# Side-chain replacements in a minibinder against a DUF5082 protein

The target is a DUF5082 domain-containing protein from a Bacillota bacterium.

Target sequence: MEKKDLKEIINLFRKNIKIIEKRLEIQNGNLNSKKNTIDNFKKPINLNKNEDQTKKVEKMTNDINESIKKNIQYTKKLTNIKDQFDLLYKTNPTDDNIDIIIKKINDDILYLTEKLKIETNKNSKRSTEIQKLFEDIIKI

Starting binder sequence: YSADDFENPEQRRLYRRMERFVEKNPEKRESDEIMERMGRAFGELYEKKPKFREIVAGMSGEQIFEQLPGLVKR

Predicted complex (target, then binder):
Amino acid sequence: MEKKDLKEIINLFRKNIKIIEKRLEIQNGNLNSKKNTIDNFKKPINLNKNEDQTKKVEKMTNDINESIKKNIQYTKKLTNIKDQFDLLYKTNPTDDNIDIIIKKINDDILYLTEKLKIETNKNSKRSTEIQKLFEDIIKI
Amino acid sequence: YSADDFENPEQRRLYRRMERFVEKNPEKRESDEIMERMGRAFGELYEKKPKFREIVAGMSGEQIFEQLPGLVKR
């Protein structure tokens, strides 16, 4: 492989790694914010003595906590991708193993990209559900 | 509306939290019409709905901004 071609691959991987890192930061902030919002609903729900609202808050809390655990796992995966990326940067373009390293990094980037797309979709649904629950609790 | 339109100090403080979030994130700002309706709704709900007061008292500016536009866009 020519040095020019490897440099282009490295630049593409660096860009995609930064995109994933940014998405993880945004997702983590969104999850923490939503958890705090749903925690704020608990006191008024107790005053309403509404079992349906209580079940919805508990389900949403559990769902958010599960996604927080997944984000921790995805952050560890990203750290491993960065380590493999550093290895690629130090690899001679003529090394027989270079295609294996490139394929592994690319596959792992695609994996995280798809998993974060799933988590983004979950957050969109959560936002809608939280809004409806908020309106129900305050009786709009 | 702006936070300064609220005479109640707690209302003003809470709405200002939301305004400061929007100032730091101008790309997320709603239209002038929606922002006006948000201020009006915040004032009315804060005065009339005890559960609204209790919930928003625990919210950051970002959290208020996440919930308030949906109340006025229906």

All structures and outcomes described here come from computed predictions, not from measurements.

## Trial 1: I55M

I55M is probably a neutral change. Like isoleucine, the methionine in binder helix 3 rests against target F41, P44 and F134, but it trades N40 for I137. Binder M59 also picks up target F134. The site appears to accept either nonpolar side chain, and the starting design remains the current lead.

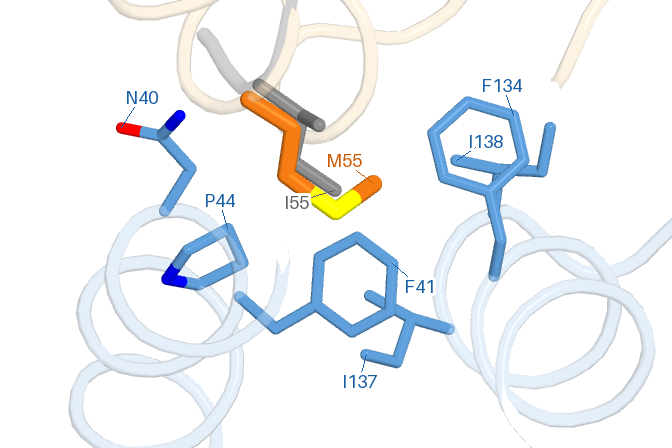
I55M near target F41, P44 and F134, with the old side chain gray, the new one orange and target residues blue. In every panel, a dashed line is a polar contact in that particular model; the description keeps to bonds found in a majority of the models.

## Trial 2: Q63S/Q67R

Given Q63S/Q67R, binding is expected to be greatly diminished. In helix 4 of the current lead, Q63 hydrogen-bonds to the backbone of target S33, while binder Q67 meets target F134 and makes a backbone hydrogen bond with Q131. The variant cannot be placed reliably on the target, and neither replacement can be blamed alone.

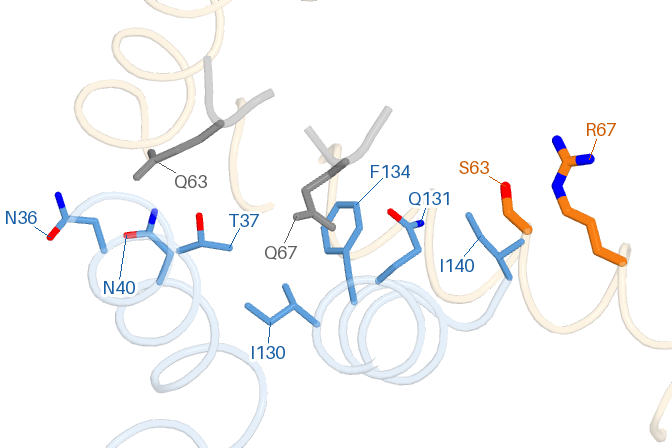
Q63S/Q67R laid onto the earlier design's pose, near target T37, Q131 and F134.

## Trial 3: F52L

The F52L variant is predicted to bind far less tightly than the current lead. F52, in binder helix 3, lies against target F134 and I138, whereas leucine yields no dependable binding arrangement. Leucine is also nonpolar, so this patch may need the size or flat shape of the ring.

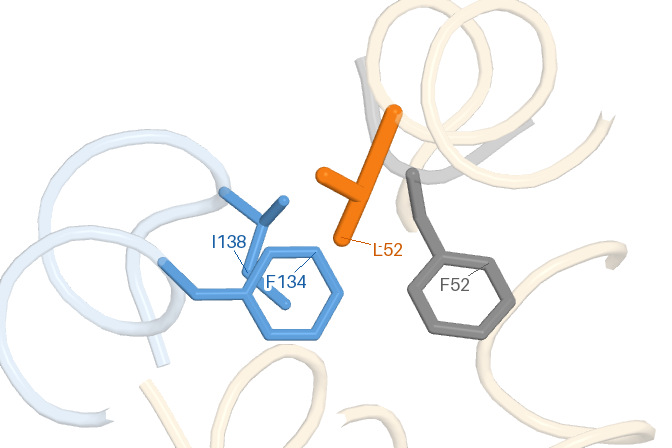
F52L superposed on the earlier design's pose, beside target F134 and I138.

## Trial 4: E54M

In the prediction, E54M looks like a better binder than the current lead. The helix 3 glutamate touches only target P44, while methionine spans K43, P44 and L47. Its flexible, uncharged chain plausibly suits a surface formed by proline, leucine and the hydrocarbon stem of lysine. Binder L71 loses contact with target I140. E54M is carried forward.

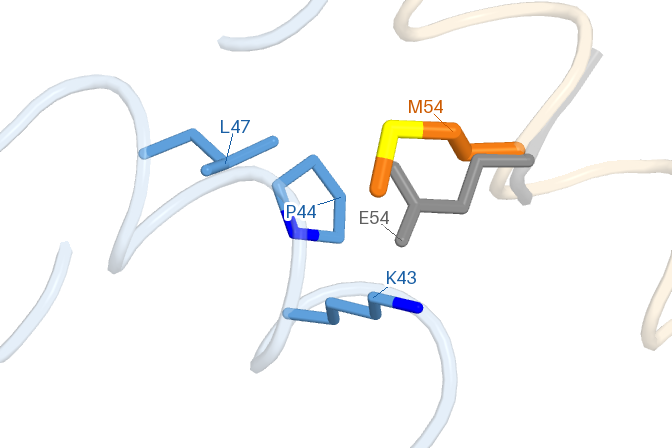
E54M with target K43, P44 and L47.

## Trial 5: F52Y/E66D

With F52Y/E66D, the modelled binder underperforms the current lead by a wide margin. No reliable complex emerges. Binder E66 only grazes target S33 and Q131, so suspicion falls on the tyrosine, which would bring a hydroxyl to the nonpolar target pair F134 and I138. The trial does not separate the two replacements.

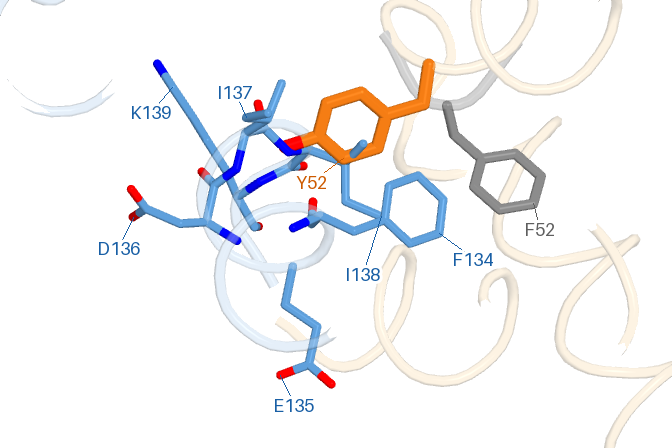
F52Y laid onto the earlier design's pose, near target F134, I137 and I138.

## Trial 6: Q67I/P69A

The binder is altered by Q67I/P69A, and its predicted grip tightens. Isoleucine keeps the contact with target F134 and restores the backbone hydrogen bond with Q131, which the current lead lacks. Binder Q63 gains hydrogen bonds to target S33 and N36, and binder L71 regains target I140, although binder K51 loses target I138.

Binder position 69 makes no lasting target contact in either form, but removing proline may steady helix 4. The credit cannot be divided, and both replacements are kept.

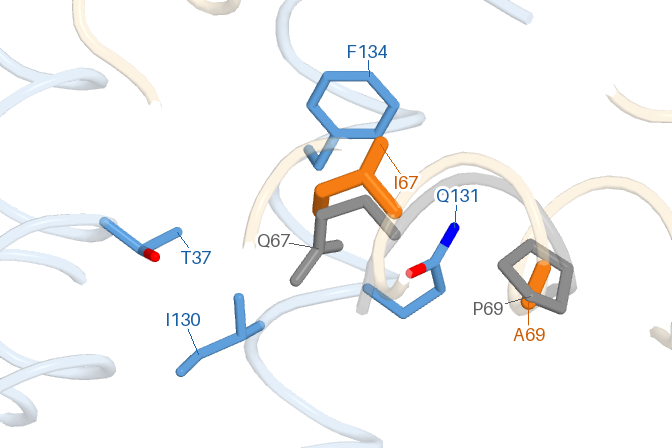
Q67I/P69A with target T37, I130, Q131 and F134.

## Trial 7: M54D/I67F

M54D/I67F is predicted to give a much worse binder. Aspartate gives up methionine's packing on target K43 and P44 and scarcely reaches L47. Phenylalanine keeps the contacts of binder I67 and adds packing on target T37, I130 and Q131. The short, charged aspartate is thus the likelier cause, though it is not tested alone.

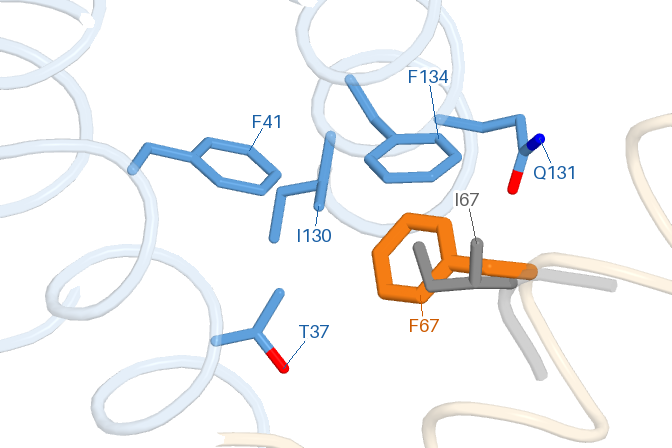
I67F among target T37, I130, Q131 and F134.

## Trial 8: I55L/M59K

Given I55L/M59K, expected binding falls sharply. Binder I55 sits against target N40, F41, P44 and F134, while M59, in a binder loop, brushes target T37 and N40. The variant has no trustworthy placement, so its contacts cannot show whether the altered branching, the added charge or both are responsible.

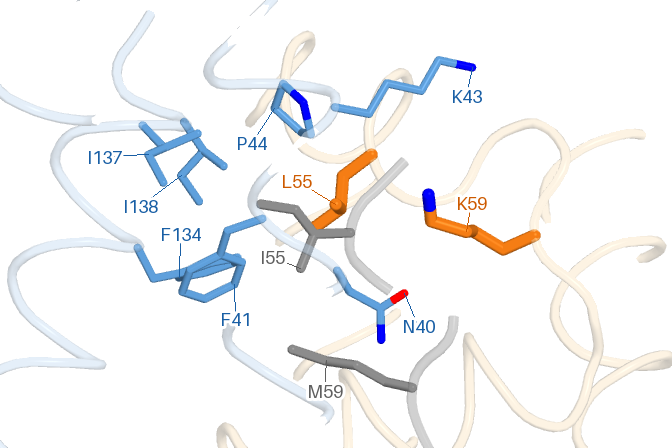
I55L/M59K with target N40, F41, P44 and F134.

## Trial 9: I67N

The I67N variant is computed to bind much less tightly than the current lead. Asparagine still touches target F134, but the backbone hydrogen bond with Q131 disappears. A regained contact between binder K51 and target I138 does not compensate. A small polar amide is probably a poorer partner than isoleucine for the target's aromatic ring.

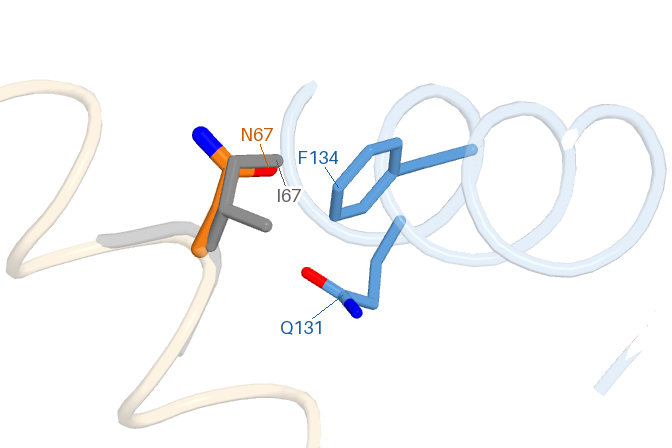
I67N beside target Q131 and F134.

## Trial 10: K51E

As modelled, K51E looks like a better binder than the current lead. Like lysine, the helix 3 glutamate contacts target P44 and hydrogen-bonds to N48. It also lies against target I137 and I138 and forms a salt bridge with K139. Reversing the charge plausibly turns repulsion from that lysine into attraction. Although binder L71 again loses target I140, K51E joins the current lead.

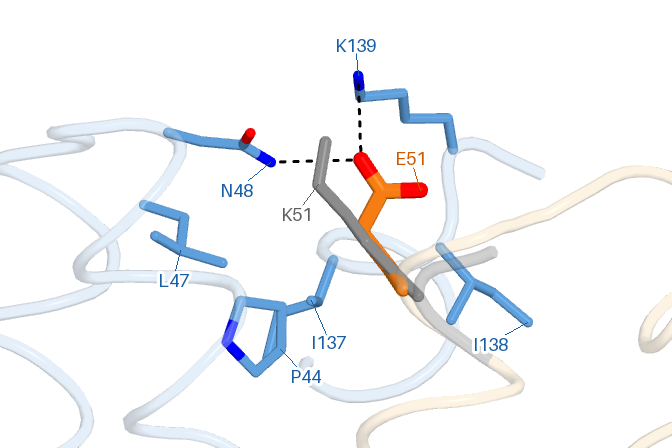
K51E with target P44, N48, I137, I138 and K139.

## Trial 11: Q63Y

With Q63Y, the binder is predicted to underperform the current lead. Glutamine hydrogen-bonds to target S33, N36 and T37, including the backbone of S33. Tyrosine exchanges this network for packing on target T37 and I130. An amide that both donates and accepts hydrogen bonds seems better matched to this polar patch than a bulky ring.

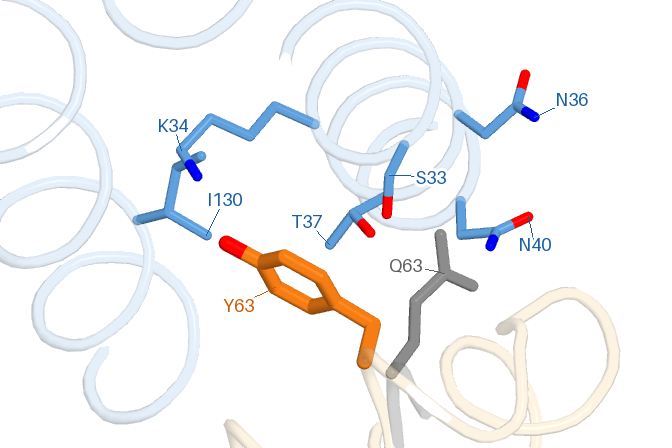
Q63Y near target S33, N36, T37 and I130.

## Trial 12: E51F/M54W

E51F/M54W loosens the binder's computed grip considerably. Phenylalanine retains the packing on target P44, I137 and I138 but forfeits the hydrogen bond to N48 and the salt bridge with K139. Tryptophan, despite its size, reaches only target L47 and leaves K43 and P44. Either loss could contribute.

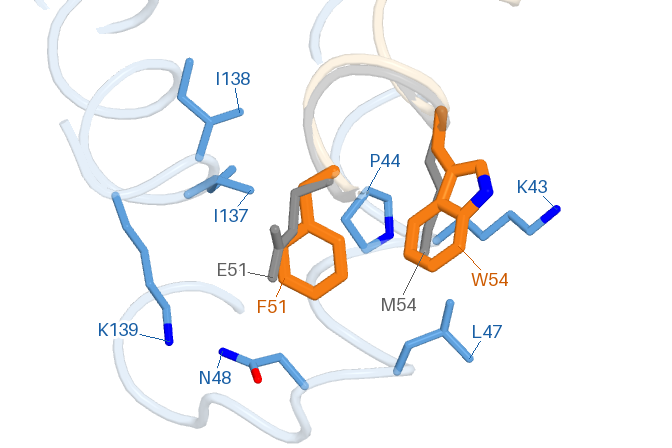
E51F/M54W with target K43, P44, L47, N48 and K139.

## Trial 13: I55V/I67F

I55V/I67F is probably neutral. Valine keeps the target partners of binder I55, and phenylalanine extends the packing at binder position 67 to target Q131, E135 and I138. Among other shifts, binder M59 gains target F134 while binder L71 loses it, so gains and losses may cancel. The current lead is unchanged. Tolerance of I67F here adds to the suspicion of M54D in trial 7.

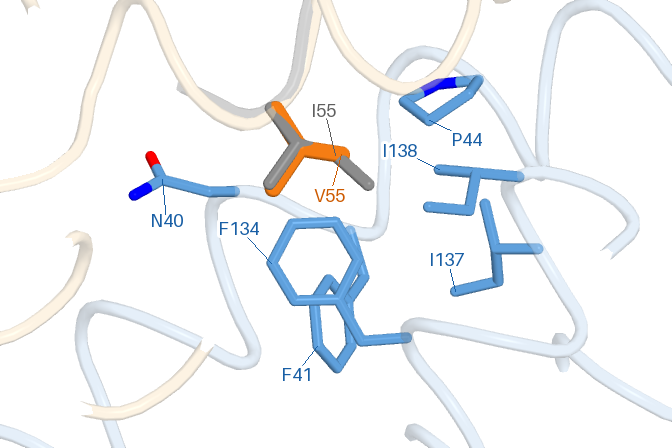
I55V with target N40, F41, P44 and F134.

## Trial 14: G70Y

Given G70Y, binding is expected to be essentially unaltered. The helix 4 glycine hardly meets target Q131 and E135, whereas tyrosine rests on both and hydrogen-bonds to E135. Losses elsewhere may offset this: binder I67 gives up its backbone hydrogen bond with target Q131, and binder L45 and L71 lose target I138 and E135, respectively. The replacement is not kept.

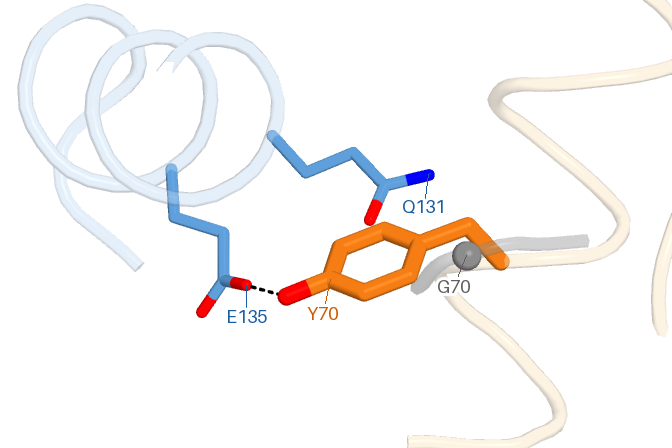
G70Y beside target Q131 and E135.

## Trial 15: F52E

The F52E variant is predicted to bind far more weakly than the current lead. It has no credible bound arrangement. Glutamate removes the ring that covers target F134 and I138 and would put a charge against these nonpolar residues, which is likely to be costly.

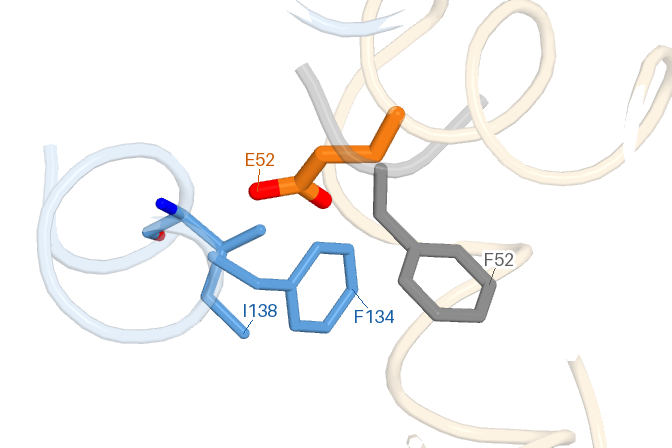
F52E superposed on the earlier design's pose, near target F134 and I138.

## Trial 16: F52W

In the prediction, F52W looks like a worse binder than the current lead. Tryptophan holds target F134 but loses I138. Binder L71 also leaves target F134, and the hydrogen bond from binder K49 shifts along the target backbone from K139 to I138. The penalty is milder than for leucine or glutamate, suggesting that an aromatic ring helps but this one fits less well.

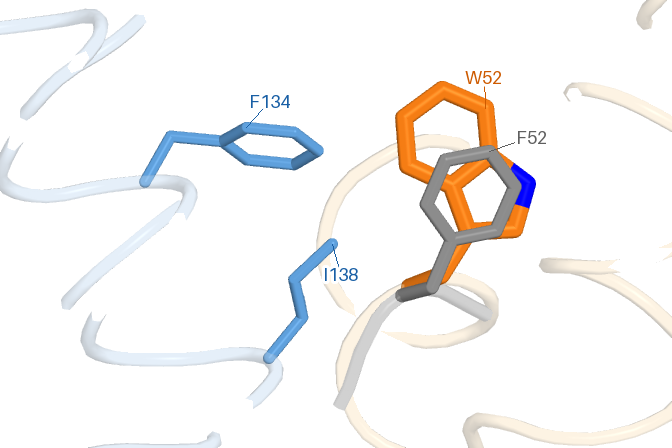
F52W with target F134 and I138.

## Final design and favored features

The best design is the trial 10 variant, K51E/E54M/Q67I/P69A. It is predicted to be far better than the starting binder, and its interface is modelled with confidence.

Final binder sequence: YSADDFENPEQRRLYRRMERFVEKNPEKRESDEIMERMGRAFGELYEKKPEFRMIVAGMSGEQIFEILAGLVKR

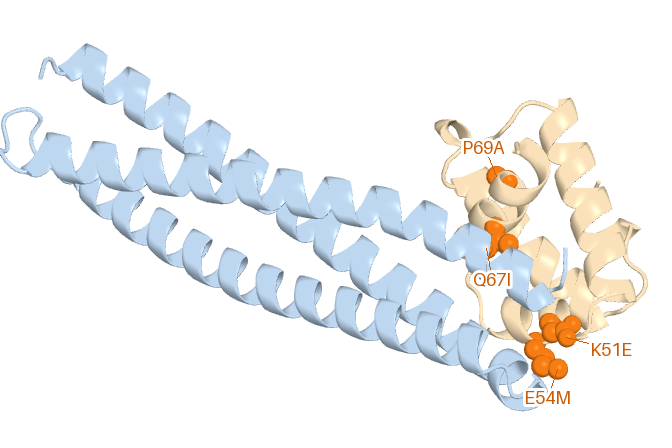
The final complex, with the target pale blue, the binder pale orange and the side chains that differ from the start as orange spheres.

The predictions favor a closely fitted nonpolar core around target F134, supplied by binder F52, I55, I67 and L71. Binder position 52 does best with phenylalanine, as every variant that replaces it fares worse. Position 55 tolerates methionine, or valine alongside I67F, and position 67 prefers isoleucine to asparagine. Beside this core, binder M54 offers a flexible nonpolar chain to target K43, P44 and L47.

At the edges, the predictions favor matched polar groups: glutamate at binder position 51 for target N48 and K139, and glutamine at binder position 63 for target S33, N36 and T37.

They disfavor variants that exchange these polar groups for aromatic rings or put an acid or tryptophan at binder position 54, as well as the pairs Q63S/Q67R and I55L/M59K. Much of this evidence comes from joint replacements, so individual blame is uncertain. Extra bulk brings no predicted gain where its new contacts come at the expense of existing ones.